# Fitting a minibinder to the helices of a hemerythrin domain

The surface this binder covers is built from helices. One stretch presents threonine, isoleucine, proline and leucine side chains, with an arginine at one end and a glutamine at the other, while a second helix adds a mix of charged and nonpolar groups. The target is a hemerythrin domain-containing protein from Rubrivivax sp., and the binder is an 86-residue helical miniprotein.

Target sequence: MAACHERMTRTLILLERIGAHVAAQGCDTQARDAAKDVLRYFTIAAPLHHQDEELHVFPRLREEGNGELADRLLTDHREMETLWAAIVPDLEAVRDGSLPNGTLADARERWQTFATLHRHHIDAEDHDAYPSASAATPDTALRVMGEEMAGRRRA

Starting binder: SHYSMRELREMMKNFFERKVKELGDESKLSPKQAQLARMFKVIDEEYDKVFGGDEEFRAFAEYFLNVYKDDPEARRIYDKAMEYLA

Computed backbone of the complex, before any changes:
Amino acid sequence: MAACHERMTRTLILLERIGAHVAAQGCDTQARDAAKDVLRYFTIAAPLHHQDEELHVFPRLREEGNGELADRLLTDHREMETLWAAIVPDLEAVRDGSLPNGTLADARERWQTFATLHRHHIDAEDHDAYPSASAATPDTALRVMGEEMAGRRRA
Amino acid sequence: SHYSMRELREMMKNFFERKVKELGDESKLSPKQAQLARMFKVIDEEYDKVFGGDEEFRAFAEYFLNVYKDDPEARRIYDKAMEYLA
């Protein structure tokens, strides 16, 4: 599993924890800080990761004859963008301590849909896309590995 | 490089303000342009917490250029960002 996918998965777990926490404790400091972290990750790091895949991984899938997989993964990225735009107001409300009464259940349903999409997407990338891209070109494999290892290795 | 990170962010801020002004309304940005604008707003407000290092800023600069790839000013800003990173 790529280090970027590990961070993404942990952030989705944090999102689920926000839902449970707010249901039990309301929008206290812990929930607000967690909402800021989730907002930052999916507003910045996630789109950058997805663009790296679109520019450097998915073309290698097409070269290997896996163009249908590349198209499905691109579609997932567009769906994630749409879902994220709908989730932003939820998390801004948590961050600001202003989540309207009675709206948490609907928000958590949106968050669950978002998390489920990511789990299926990450699984396809880890098991199918990244191995296929590595086989297509050693240079692409080194670039993908180097970017993920740079976060760990260069520190 | 002649440009600091603060100066680069100011150039990007002015670029985005101009694009919204040309359209008349922020709601008229394409989905990718809107996403980029949201990214930049967070970056401008919380730069030190967003980027752990040069690799993430390089990735953002690539994202910026890709969204506005036909815009000569976006390319100029991208080139300045790459000079800063050199």

Every structure and every effect on binding described here is predicted by computation, not measured. Each trial makes an edit to the parent sequence, meaning the best design so far, and is compared with it.

## The nonpolar patch and the charges around it

Trial 1 changes M to Q at position 39, in the binder's second helix, where the methionine rests against the target's I44, P47 and L48. Predicted binding is far weaker, and the variant has no reliable docked arrangement. Glutamine is similar in length but ends in a polar amide, which probably suits this greasy patch poorly.

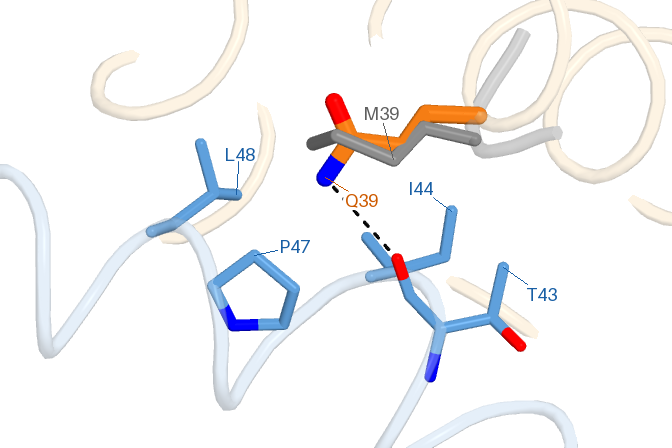
M to Q at binder position 39 near the target's T43, I44, P47 and L48, with the old side chain gray, the new one orange and target residues blue. These views use one predicted model apiece and draw its polar contacts as dashes; the discussion ignores those that don't recur across predictions.

In trial 2 the edit is E to A at position 56, a third-helix glutamate that forms a salt bridge with the target's R7. Predicted binding stays about the same. The alanine makes no lasting contact and the binder shifts position, so this ion pair appears dispensable. The parent sequence is kept.

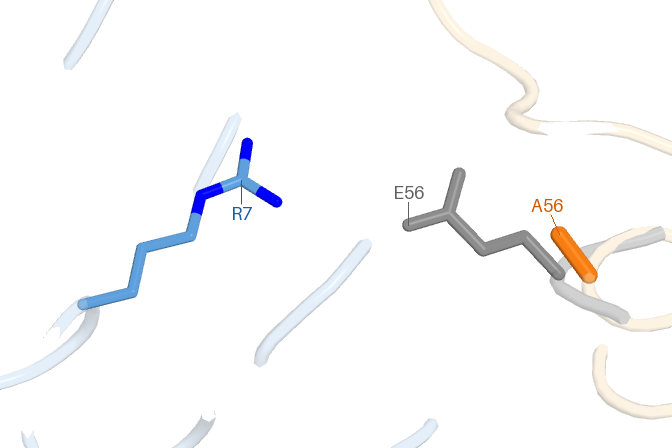
E to A at binder position 56, with the target's R7.

Trial 3 makes the edit Y to T at position 63, further along that helix, where the tyrosine lies against the target's P47, L48 and Q51. The result is weaker predicted binding. Threonine only grazes L48 and Q51, the binder moves, and the hydrogen bonds from binder Q35 to the target's T43 backbone and from binder N66 to Q51 disappear. A short side chain likely cannot cover what the ring does.

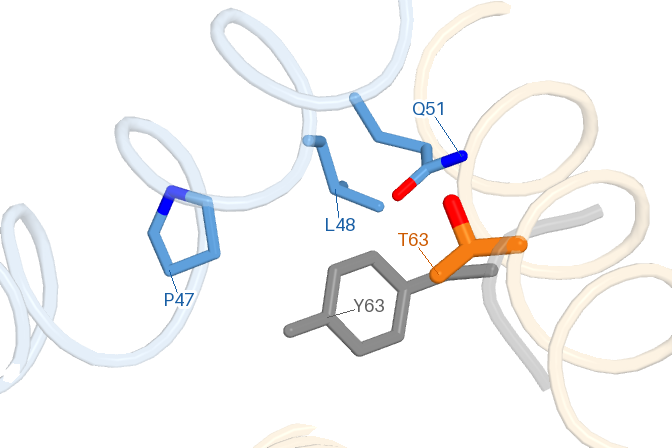
Y to T at binder position 63, with the target's P47, L48 and Q51.

Trial 4 turns to a binder loop with E to A at position 46, whose glutamate pairs with the target's R40. Predicted binding is weaker. Alanine has no persistent contact, the hydrogen bonds from binder Q35 and N66 are lost, and binder Y63 leaves the target's P47. Unlike the salt bridge at position 56, this one seems to help seat the wider interface.

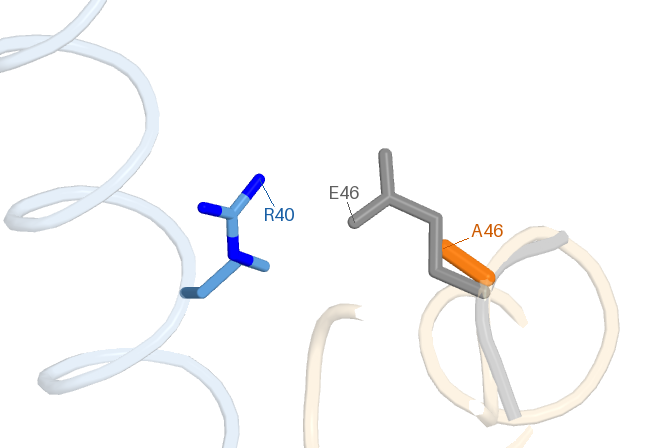
E to A at binder position 46, with the target's R40.

Trial 5 is R to Q at position 38, where the binder's arginine brushes the target's T43 and A85. There is little change in predicted binding. The glutamine settles against T43, perhaps a fair exchange for the arginine's light contacts, and the edit is not carried forward.

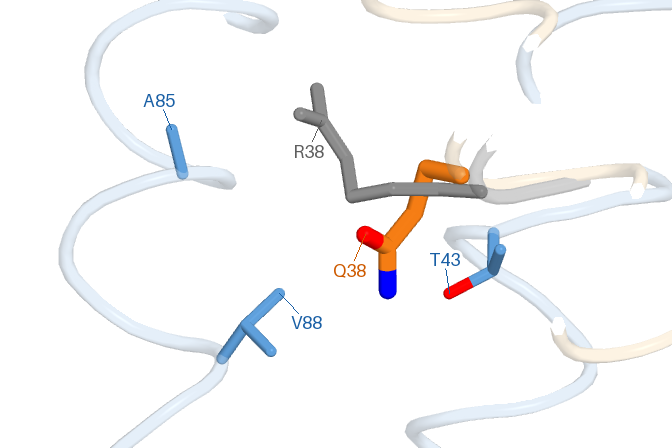
R to Q at binder position 38, with the target's T43, A85 and V88.

## Around the target's Q51, and the binder's outskirts

Trial 6 tries Y to Q at position 63, replacing the ring that spans the target's P47, L48 and Q51. This weakens predicted binding. Glutamine reaches L48 and Q51 but not P47, the binder shifts, and its Q35 and N66 hydrogen bonds break. Reach alone evidently does not substitute for a broad aromatic face.

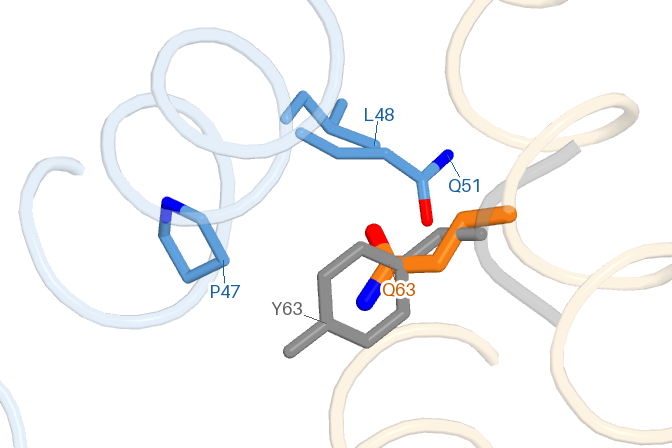
Y to Q at binder position 63, with the target's P47, L48 and Q51.

In trial 7, the edit is D to E at position 79, a fourth-helix site with no regular target contact. Predicted binding is essentially unchanged. The glutamate also stays clear of the target and keeps the same charge, which plausibly explains the result. The parent sequence stands.

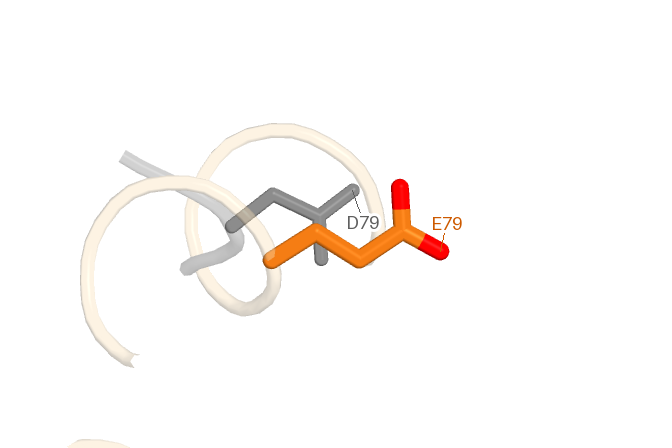
D to E at binder position 79, with no target residue close enough to draw.

Trial 8 puts a charge where tyrosine meets the target's P47, L48 and Q51, with Y to E at position 63. Predicted binding comes out weaker. Glutamate contacts only Q51, and the binder moves. Binder K32 loses its salt bridge to the target's E81, Q35 its hydrogen bond, and I43 its contact with the target's I44. A carboxylate is probably a poor cover for proline and leucine.

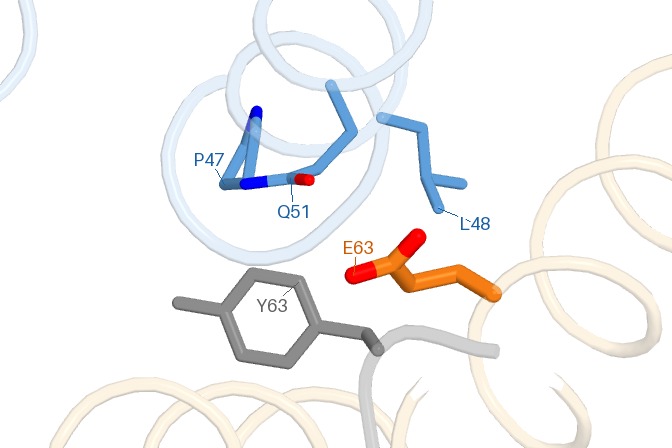
Y to E at binder position 63, with the target's P47, L48 and Q51.

Trial 9 reverses a charge in the binder's loop: K to D at position 49, where the lysine just skims the target's R40. Predicted binding holds roughly level. Aspartate could in principle attract the arginine, but it forms no stable contact, and the edit is left behind.

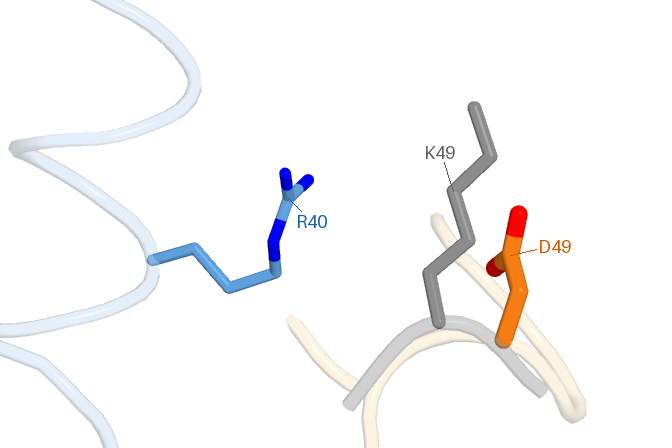
K to D at binder position 49, with the target's R40.

Trial 10 makes the edit Y to S at position 63, keeping a hydroxyl but removing the ring that lies on the target's P47, L48 and Q51. Predicted binding is weaker than for the parent sequence. Serine makes only glancing contact with L48 and Q51, and the binder's Q35 and N66 hydrogen bonds go. All the replacements tried here are smaller and non-aromatic, suggesting that the ring is what counts.

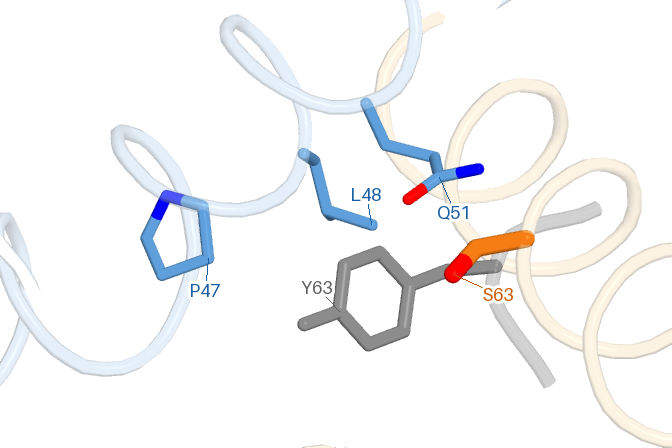
Y to S at binder position 63, with the target's P47, L48 and Q51.

## Along the target's R40 to L48 stretch

Trial 11 is M to H at position 39, the methionine nestled against the target's I44, P47 and L48. Predicted binding is much weaker, with no dependable placement of the binder. Histidine's rigid, polar ring probably cannot mold to the patch as a flexible, nonpolar chain can.

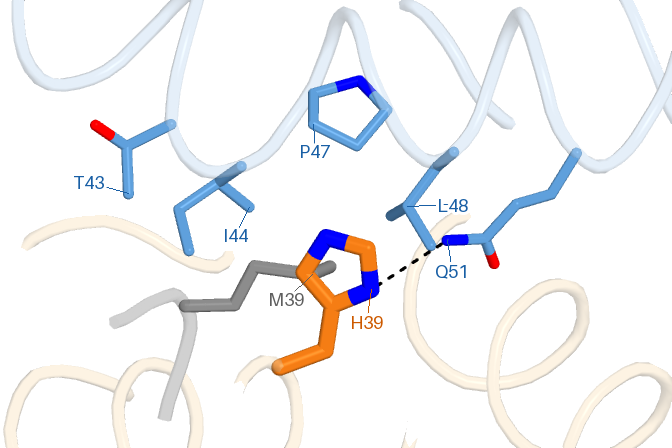
M to H at binder position 39, with the target's T43, I44, P47, L48 and Q51.

In trial 12, Q to W at position 35 replaces the glutamine that hydrogen-bonds to the backbone of the target's T43. A large loss in predicted binding follows, and no convincing complex forms. Tryptophan may be too bulky to fit, and it is unlikely to reproduce the amide's bond, though this edit cannot separate those explanations.

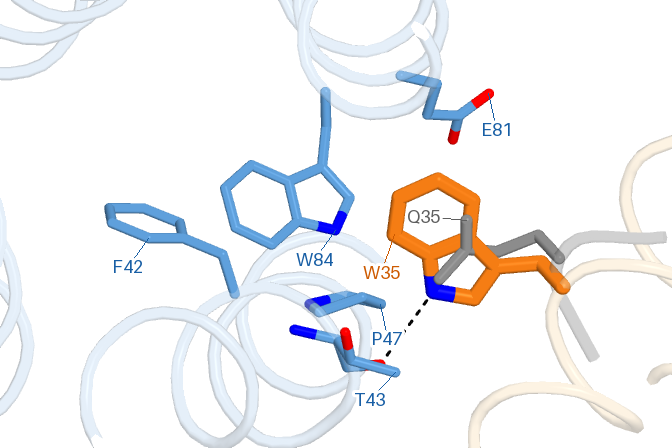
Q to W at binder position 35, with the target's F42, T43, P47, E81 and W84.

Trial 13 tests M to E at position 39, where the old side chain covers the target's I44, P47 and L48. Predicted binding is far weaker, and the binder's position becomes uncertain. Burying a carboxylate against these residues would strip away its water with no opposite charge to compensate, a likely reason for the loss.

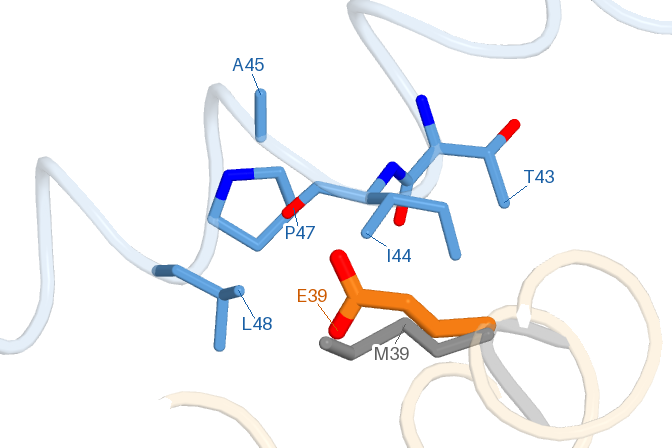
M to E at binder position 39, laid onto the parent sequence's pose, with the target's T43, I44, P47 and L48.

Trial 14 is K to Q at position 49, the loop lysine at the fringe of the target's R40. Predicted binding hardly moves. Glutamine touches R40 just as lightly, so the parent sequence remains. Positive, negative and neutral side chains all fare alike here, suggesting that the site contributes little in this design.

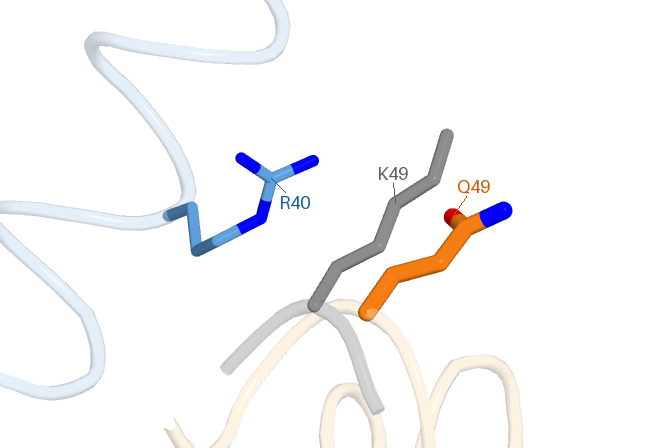
K to Q at binder position 49, with the target's R40.

Trial 15 makes the edit M to Y at position 39, offering an aromatic ring in place of the methionine on the target's I44, P47 and L48. It leaves predicted binding much weaker, without a trustworthy binding mode. Tyrosine has plenty of nonpolar surface, so shape probably matters too. Every substitute tried here is more polar than methionine, and the rings are also stiffer and wider.

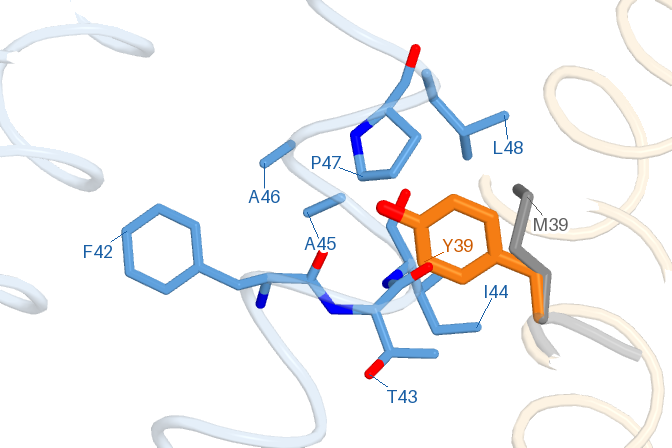
M to Y at binder position 39, laid onto the parent sequence's pose, with target residues including T43, I44, P47 and L48.

## The target's R78 and E81, and the binder's fourth helix

Trial 16 changes K to R at position 32. The binder's lysine forms a salt bridge with the target's E81 while sitting near the like-charged R78. Predicted binding is stronger, and this variant becomes the parent sequence. Arginine keeps both relationships and also lies against R78 and E81. Elsewhere, binder R38 meets the target's V88, and binder A59 and Y63 gain backbone hydrogen bonds to Q51. The broad guanidinium group may provide a better anchor while preserving the charge.

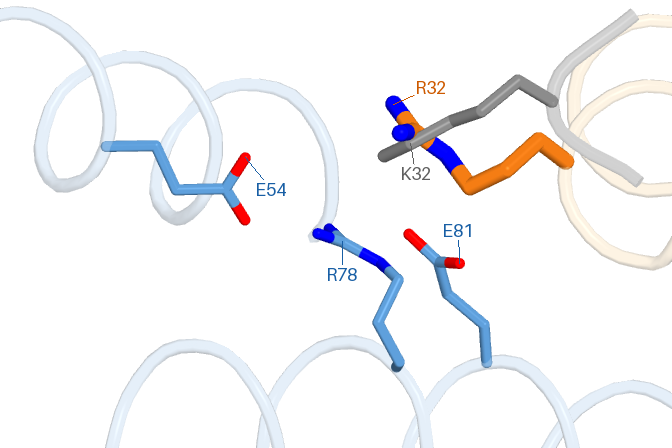
K to R at binder position 32, with the target's E54, R78 and E81.

Trial 17 is K to L at position 80, a fourth-helix lysine with no sustained target contact. Predicted binding is far stronger, and the edit joins R32 in the parent sequence. Leucine does not engage the target either. Binder E46 and K49 now press against the target's R40, and binder K41 approaches the like-charged R95. Meanwhile binder R32 stops packing against R78, and binder Q35 and Y63 leave P47. These contacts do not explain so large a gain; leucine may instead steady the binder's own fold.

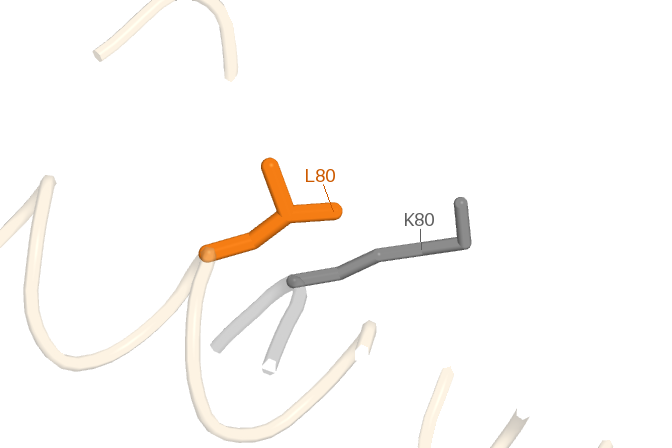
K to L at binder position 80, with no target residue close enough to draw.

Trial 18 makes the edit R to W at position 32, where the arginine pairs with the target's E81 near R78. Predicted binding is far weaker, so the arginine stays. Tryptophan holds no consistent contact, binder R38 leaves the target's V88, and binder Y63 loses its backbone hydrogen bond to Q51. Since lysine and arginine both bridge to E81, this site likely calls for a long, positive side chain rather than bulk alone.

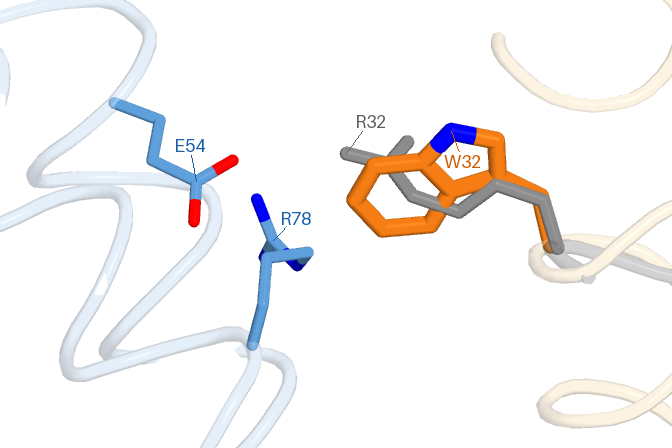
R to W at binder position 32, with the old binder laid onto the new pose and the target's E54 and R78 shown.

## What this surface asks of a binder

The best design is the one from trial 17, carrying K to R at position 32 and K to L at position 80. Its predicted binding is far stronger than the starting binder's, and its interface is modelled with confidence.

Final binder: SHYSMRELREMMKNFFERKVKELGDESKLSPRQAQLARMFKVIDEEYDKVFGGDEEFRAFAEYFLNVYKDDPEARRIYDLAMEYLA

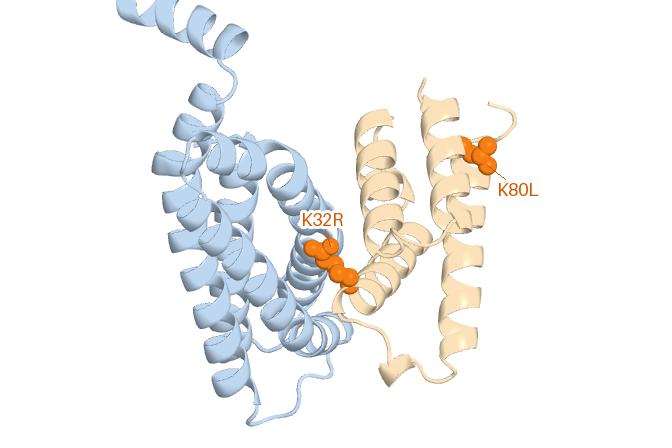
The whole final complex, with the target pale blue, the binder pale orange and the side chains that differ from the start as orange spheres.

The predictions favor a nonpolar center held by well-placed polar contacts. Binder position 39 does best with flexible, nonpolar methionine, which in the final design covers the target's T43, I44 and P47. Position 63 prefers tyrosine's ring against the target's L48 and Q51. Around them, binder Q35 supplies an amide for the target's T43 backbone, E46 an acid for R40, and R32 a positive charge for E81. Away from the interface, leucine is favored over lysine at binder position 80.

Binder positions 38, 49, 56 and 79 tolerate the edits tried in the starting design. The predictions argue against polar, charged or aromatic replacements at 39, smaller polar or acidic side chains at 63, removing the acid at 46, and tryptophan at either 32 or 35.